The target here is an LCI fold domain-containing protein from Morganellaceae, and the binder is a 92-residue minibinder.

Target sequence: MFKKLLMVGAMAAGVFMSSNAMALNKCQNDNVPRNIGGNLYEMYIVNPTDNFANTFERFGIKWYFKGKMGKCEFHTGRPAYQAYYQGRK

Starting binder: DEKRKKIIKALIEMVEDTIEALKKGEDNVYIQAQFKDGPFLNVEKIGGEYVVWYDPKPGKDPYSDKALKKRSSDRDEIIKALEEVLEELKAQ

Folding the sequences together gives this model.
Amino acid sequence: MFKKLLMVGAMAAGVFMSSNAMALNKCQNDNVPRNIGGNLYEMYIVNPTDNFANTFERFGIKWYFKGKMGKCEFHTGRPAYQAYYQGRK
Amino acid sequence: DEKRKKIIKALIEMVEDTIEALKKGEDNVYIQAQFKDGPFLNVEKIGGEYVVWYDPKPGKDPYSDKALKKRSSDRDEIIKALEEVLEELKAQ
Repeated sequence: MFKKLLMVGAMAAGVFMSSNAMALNKCQNDNVPRNIGGNLYEMYIVNPTDNFANTFERFGIKWYFKGKMGKCEFHTGRPAYQAYYQGRK
Repeated sequence: DEKRKKIIKALIEMVEDTIEALKKGEDNVYIQAQFKDGPFLNVEKIGGEYVVWYDPKPGKDPYSDKALKKRSSDRDEIIKALEEVLEELKAQ
């Protein structure tokens, strides 16, 4: 019950987001494409800065930037940034 | 220019951290760097081997043989490859 209410607060922009002193989630270590239906695949990219390629090619797929996921905890404990990509095989 | 300098500085720090993690014996290390206007650097573990790609000016296929620096299960070889990448980044 309380956990769901906290998640709703996290979706709201503004003052709630300014208290991001909470622990960061681990970055998705996802260099492996995941099929999400038909020929559509998804994967995540982790960068040291908030700058992401619009497209890139890997695994026989052209990947397209779909959105920023925000900050996450890199495997060394340092903050990093991740973004969501999709592509079709 | 200034945006590229910030990218390279951040990437240097990430490489230094990853080298240290490897020296401490950590297995689950990675780097994923897909910049709009920056170098390509990728470190990942595939099938028991670490693979390092680096290209200061990547093309459409950044995971090409041109960018391949090292593929090895020997973490000392991977550390050496990353130290070379670090020197190249610092020379930018």

The site on the target mixes greasy and polar surface. Strand residues I45, V46, F56 and F74 offer hydrophobic contact, and the loop from P48 to N54 is largely polar. R58 and R78 bring positive charge, E57 brings negative charge, and N31 and H75 sit in loops nearby.

The starting binder meets this site with helix 1, a loop around positions 29 to 37, and strand 2. On the helix, I7 touches target N51, A10 touches P48, M14 touches P48 and F74, and D17 forms a salt bridge with R78. Further along, Y30, Q32, Q34 and F35 cover the strand and the P48 loop, while E44 pairs with R58.

All of this, contacts and outcomes alike, comes from computed structures judged at their predicted interface, not from measurements; whether any of these designs binds in reality is unknown. Each round edits the reference, meaning the best design so far, and the edits carry forward only if the result is predicted to be better.

## Round 1: Y to F at position 30, F to V at position 35

With Y30 swapped to F and F35 to V, the binder is less likely to bind, by the model. In the reference, Y30 lies against target N29, V46, F74 and H75, and its backbone hydrogen-bonds to H75. F35 covers N47, P48 and N51. After the swaps, neither residue has a dependable predicted position. Valine is smaller than phenylalanine, so it may fill the P48 area less well, but the pair can't be separated.

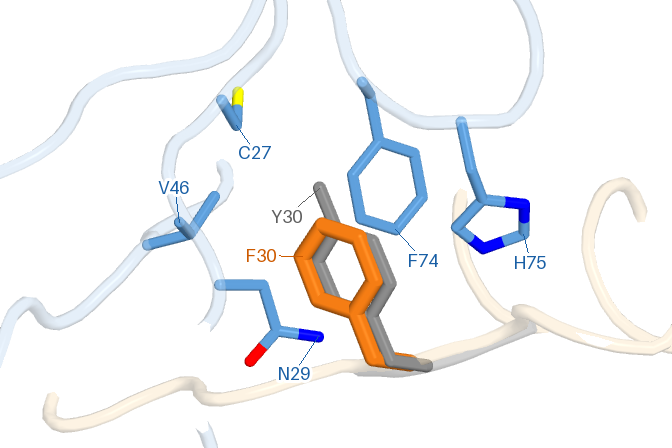
Binder swap Y30F near target residues C27, N29, V46, F74 and H75, with the old side chain in gray, the new one in orange and the target in blue. Each close-up shows one of several predicted models, with close polar atoms joined by dashes; only those that persist from model to model count as bonds in the text.

## Round 2: Q to H at position 32, E to L at position 44

Putting H at 32 and L at 44 is disfavored by the calculation. Q32 hydrogen-bonds to target N31 and touches V46. E44 also hydrogen-bonds to N31 and forms a salt bridge with R58. The model can't place the edited residues reliably. Leucine carries no charge, so losing the partner for R58 is a likely part of the problem, though the histidine may contribute.

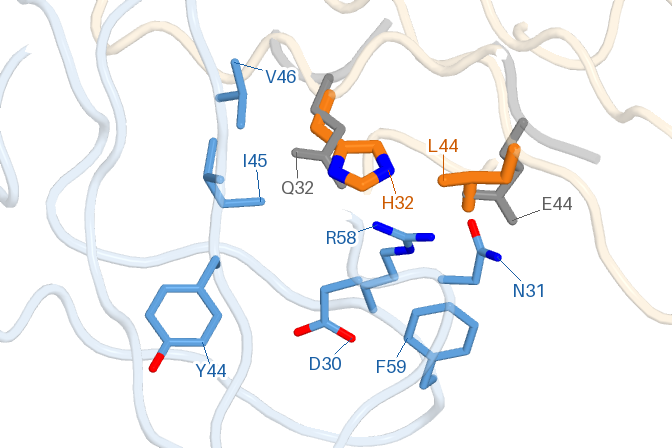
Binder swaps Q32H and E44L near target residues D30, N31, Y44, I45, V46, R58 and F59.

## Round 3: K to M at position 3, E to I at position 44

Changing K3 to M and E44 to I gives a predicted loss. K3 has no lasting contact with the target beforehand, whereas E44 has its hydrogen bond to N31 and its salt bridge with R58. Isoleucine can supply neither, which probably matters more than the change at 3, but the two were made together. The predicted placement is again unreliable.

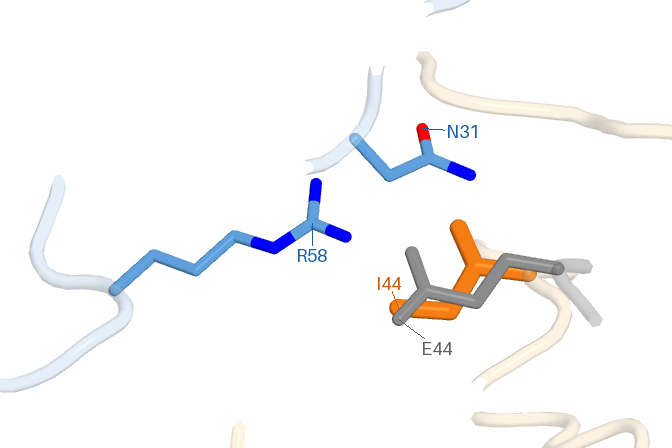
Binder swap E44I near target residues N31 and R58.

## Round 4: Q to L at position 32

Here Q32 becomes L and nothing else changes, and the result is inferior by the score. This is a clean test of the position. Glutamine hydrogen-bonds to target N31 while resting on V46; leucine could still suit V46 but can't hydrogen-bond through its side chain. The lost polarity is the likely reason, although without a trustworthy pose the new contacts can't be checked.

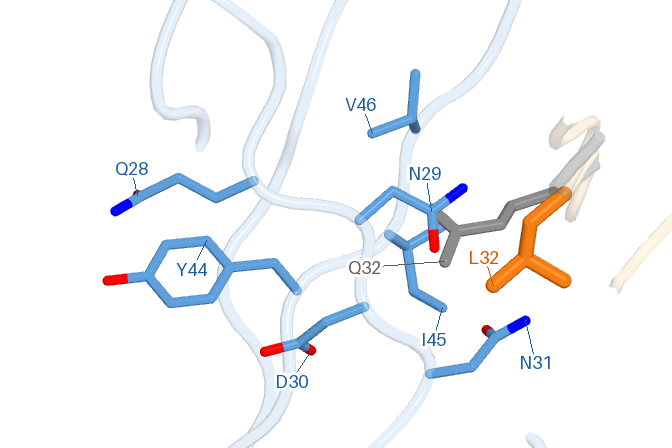
Binder swap Q32L near target residues Q28, N29, D30, N31, Y44, I45 and V46.

## Round 5: K to H at position 3, I to H at position 7, Q to Y at position 32

With H at 3, H at 7 and Y at 32, predicted affinity falls. The reference has I7 against target N51 and Q32 on N31 and V46, with K3 idle. Tyrosine is much bulkier than glutamine and may not fit the same space. Three swaps at once, and no confident placement, leave the cause open.

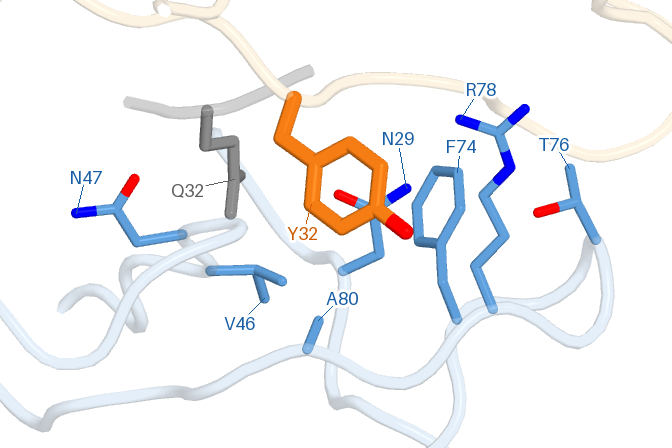
Binder swap Q32Y near target residues N29, V46, N47, F74, T76, R78 and A80.

## Round 6: E to L at position 13, M to W at position 14, Y to I at position 63

Taking E13 to L, M14 to W and Y63 to I makes the design far more likely to bind, by the model, and all three become part of the reference. M14 touched only P48 and F74 on the target; W14 reaches V46, N47, P48, F74 and A80. L13 now rests on R78, which E13 scarcely met. I63, by contrast, loses the contact Y63 had with R58. The large aromatic side chain at 14 plausibly helps by covering more hydrophobic surface, but its share of the gain isn't isolated.

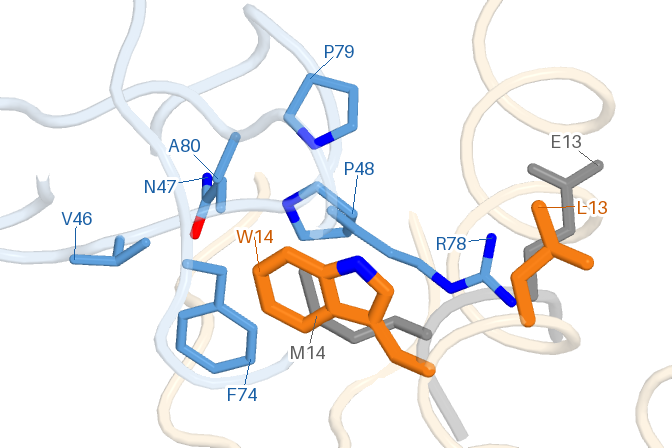
Binder swaps E13L and M14W near target residues V46, N47, P48, F74, R78, P79 and A80.

## Round 7: I to N at position 7, D to N at position 61

Swapping I7 to N and D61 to N brings another large predicted gain, and both are kept. I7 sat against target T49 and N51. N7 touches the same two residues and also hydrogen-bonds to both, a sensible match of polar with polar. Position 61 has no lasting target contact before or after, so position 7 looks the likelier source, without proof.

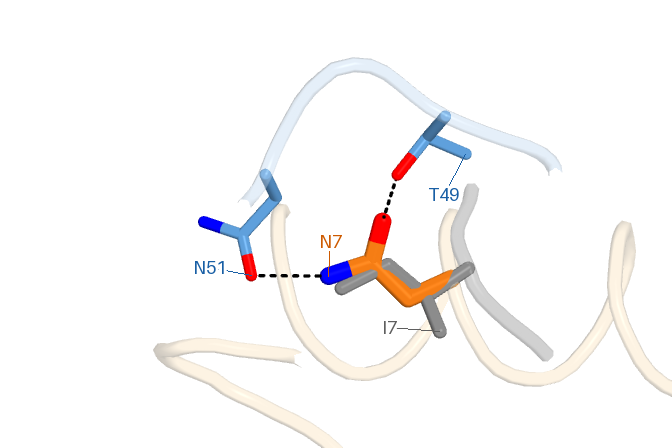
Binder swap I7N near target residues T49 and N51.

## Round 8: A to H at position 33, E to T at position 44

H at 33 with T at 44 is strongly disfavored by the calculation. H33 does gain contact with target N47 and P48, and T44 hydrogen-bonds to N31. What disappears is the salt bridge between E44 and R58, along with N7's hydrogen bond to N51. Threonine is uncharged, so the unpaired arginine may explain much of the drop, but H33 is not cleared.

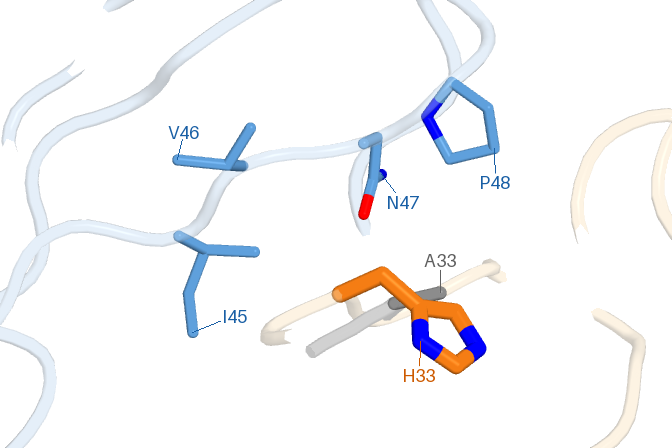
Binder swap A33H near target residues I45, V46, N47 and P48.

## Round 9: A to M at position 10

A10 to M, on its own, is inferior by the score. M10 keeps the contact with target P48 and adds T49, so the local picture looks richer. Elsewhere, D37's side chain loses its hydrogen bond to N51. The extra bulk may disturb the neighbors, but the contacts don't really explain the result.

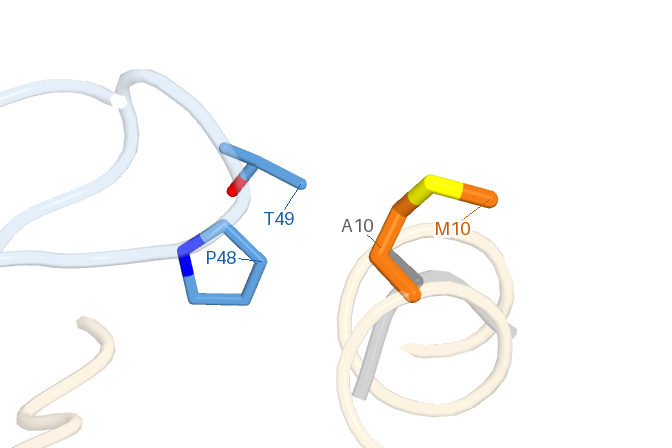
Binder swap A10M near target residues P48 and T49.

## Round 10: K to Y at position 3, K to R at position 6, F to I at position 35

With Y at 3, R at 6 and I at 35, predicted affinity falls a long way, and the binder shifts on the target. Y3 gains N51, but N7 loses its contact and hydrogen bond there, and L13 leaves R78. F35 covered N47 and P48; I35 keeps only P48. A smaller, non-aromatic side chain at 35 could contribute, though any of the three might drive the shift.

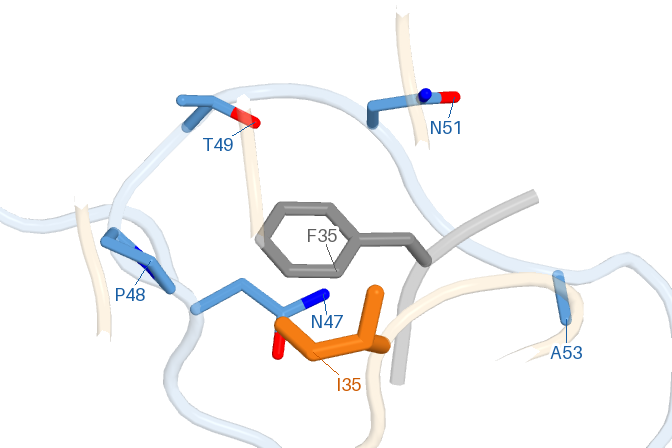
Binder swap F35I near target residues N47, P48, T49, N51 and A53.

## Round 11: A to S at position 10, L to K at position 13, N to H at position 28

S at 10, K at 13 and H at 28 together make the binder far less likely to bind, by the model. S10 still touches target P48, K13 still touches R78, and H28 stays marginal near H75, as N28 was. The contact at 13 survives but its character changes: lysine and arginine are both positive, so repulsion is a fair guess. D37 also loses its side-chain hydrogen bond to N51.

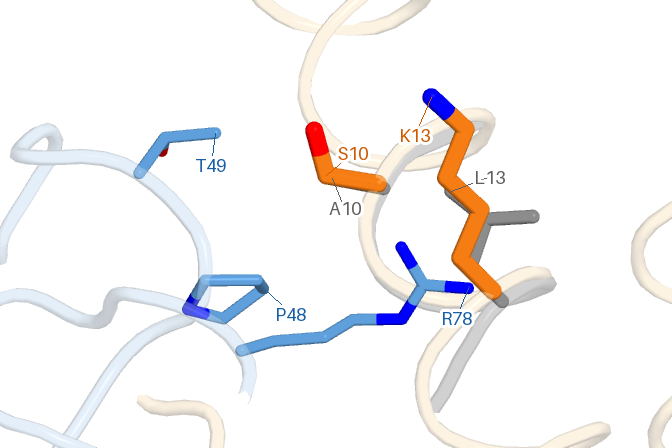
Binder swaps A10S and L13K near target residues P48, T49 and R78.

## Round 12: L to F at position 13, F to G at position 35

L13 to F plus F35 to G gives a large predicted loss. In the reference, L13 rests on target R78, and F35 on N47 and P48. Glycine has no side chain to cover that surface, which probably hurts, but the effect of F13 can't be told apart, and the predicted pose is not dependable.

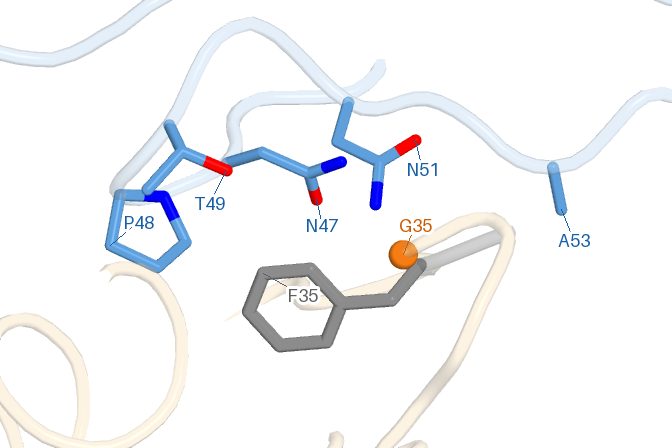
Binder swap F35G near target residues N47, P48, T49, N51 and A53.

## Round 13: I to F at position 63

I63 to F, tested alone, is favored by the calculation and joins the reference. I63 had no lasting target contact; F63 rests on R58, as the original tyrosine did. An aromatic ring is a good neighbor for a positively charged arginine, so this is a reasonable explanation. The gain comes despite N42 losing its hydrogen bond to R58, while Q32 picks up hydrogen bonds to N31 and to the backbone of V46.

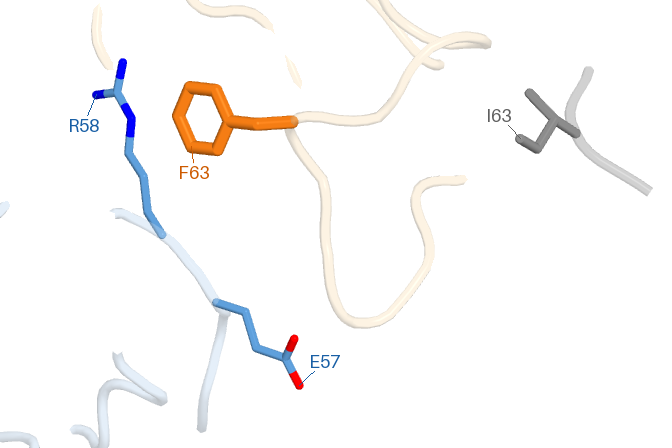
Binder swap I63F near target residues E57 and R58, with the old binder laid onto the new pose.

## Round 14: D to R at position 17, K to L at position 36, E to A at position 44

R at 17, L at 36 and A at 44 are far inferior by the score as a set. D17 and E44 hold salt bridges with target R78 and R58, respectively. R17 would put positive charge near R78, and A44 has none to offer R58, so lost charge pairing is the likely theme. K36 bonds to N51 through its backbone, so its side chain matters less obviously. The model finds no reliable placement.

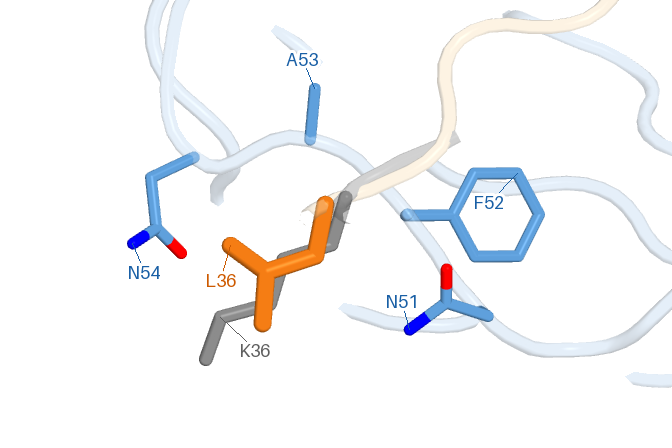
Binder swap K36L near target residues N51, F52, A53 and N54.

## Round 15: K to R at position 6, Q to N at position 32

K6 to R with Q32 to N raises predicted affinity, and both swaps stay. N32 keeps the hydrogen bond to target N31 but gives up those to N29 and the V46 backbone, plus contact with I45. R6 grazes T49 just as K6 did. Meanwhile W14 regains V46 and Y30 gains a hydrogen bond to D30. Asparagine is shorter but still polar, which fits the retained bond; the contacts don't settle why the whole improves.

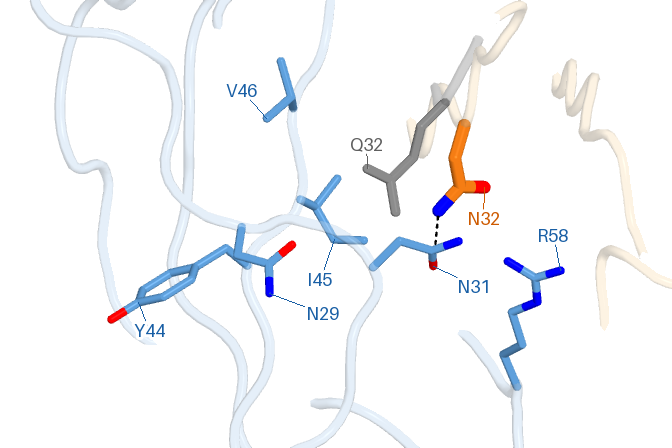
Binder swap Q32N near target residues N29, N31, Y44, I45, V46 and R58.

## Round 16: R to F at position 6, L to M at position 13

Trying F at 6 and M at 13 leaves the binder less likely to bind, by the model. F6 makes firmer contact with target T49, and M13 stays on R78. On the other side of the ledger, F35 loses N47 and D37 loses some contact with N51. A greasy ring beside a polar threonine is a modest match at best, but the cause remains uncertain.

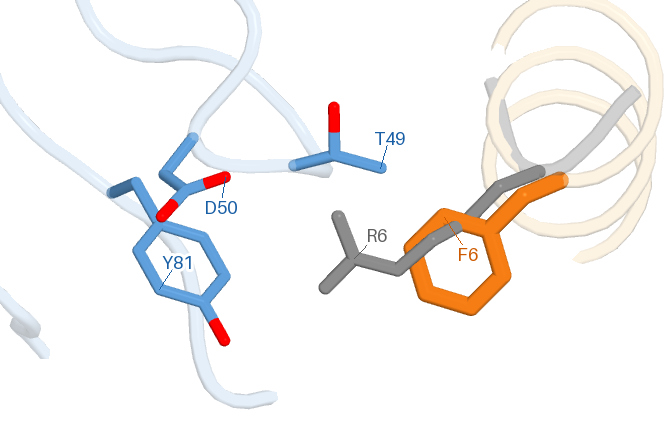
Binder swap R6F near target residues T49, D50 and Y81.

## Round 17: K to D at position 36, D to S at position 37, P to I at position 62

D at 36, S at 37 and I at 62 add up to a predicted loss. D36 keeps the backbone hydrogen bond to target N51, and I62 still touches F56. The local change is at 37: D37 bonds to N51 through both backbone and side chain, while S37 keeps only the backbone bond. That smaller side chain is a plausible weak point, not an isolated one.

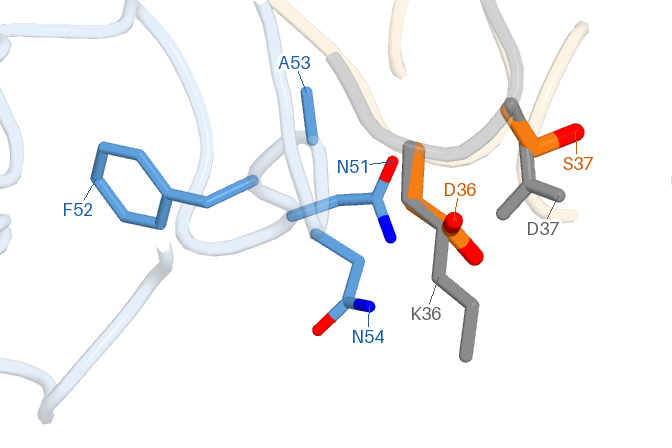
Binder swaps K36D and D37S near target residues N51, F52, A53 and N54.

## Round 18: K to L at position 3, R to K at position 6, E to S at position 44

L at 3, K at 6 and S at 44 are heavily disfavored by the calculation. L3 gains contact with target N51, and K6 grazes T49 as R6 did. S44, however, touches nothing, where E44 had a hydrogen bond to N31 and a salt bridge with R58. Y30 also loses N31, F74 and H75. Serine's lack of charge is the likeliest culprit.

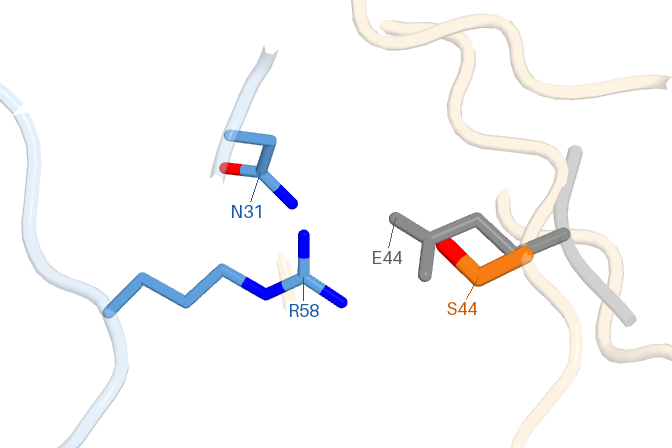
Binder swap E44S near target residues N31 and R58.

## The final design

The best design is therefore the one from round 15, predicted to be far better than the start. It differs by I7N, E13L, M14W, Q32N, K6R, D61N and Y63F.

Final binder: DEKRKRNIKALILWVEDTIEALKKGEDNVYINAQFKDGPFLNVEKIGGEYVVWYDPKPGKNPFSDKALKKRSSDRDEIIKALEEVLEELKAQ

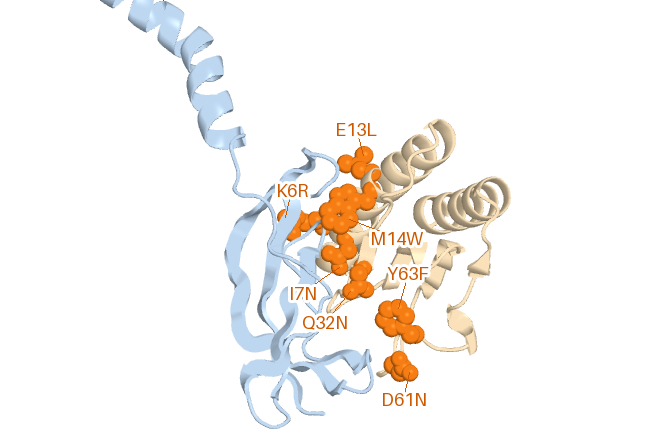
The whole final complex, with the target in pale blue, the binder in pale orange, and side chains that differ from the start as orange spheres.

## What this target wants from a binder

The predictions favor a broad aromatic at 14 to cover V46, P48, F74 and A80, though W arrived alongside other swaps. At 7 they favor a polar side chain that can hydrogen-bond to T49 and N51, with the same caveat. Position 63 is clearer: F beats I when tested alone, in keeping with an aromatic against R58.

Negative charge seems worth protecting. Every replacement of E44 (L, I, T, A or S) is predicted to do worse, always with other swaps present, and R at 17 appears only in a losing set. Position 32 should stay polar and modest in size: L fails alone, H and Y fail in company, and N is accepted with R6.

At 35, F holds against V, I and G, though never in isolation. L at 13 outlasts K, F and M, again only in combinations. Position 10 is better left small, since M loses by itself.

The broad caution is to avoid putting positive charge near R78, stripping the acid that faces R58, or trading F35 for something smaller. Nor is added contact enough: M10, H33 and F6 all gain some, and each belongs to a design predicted to be worse.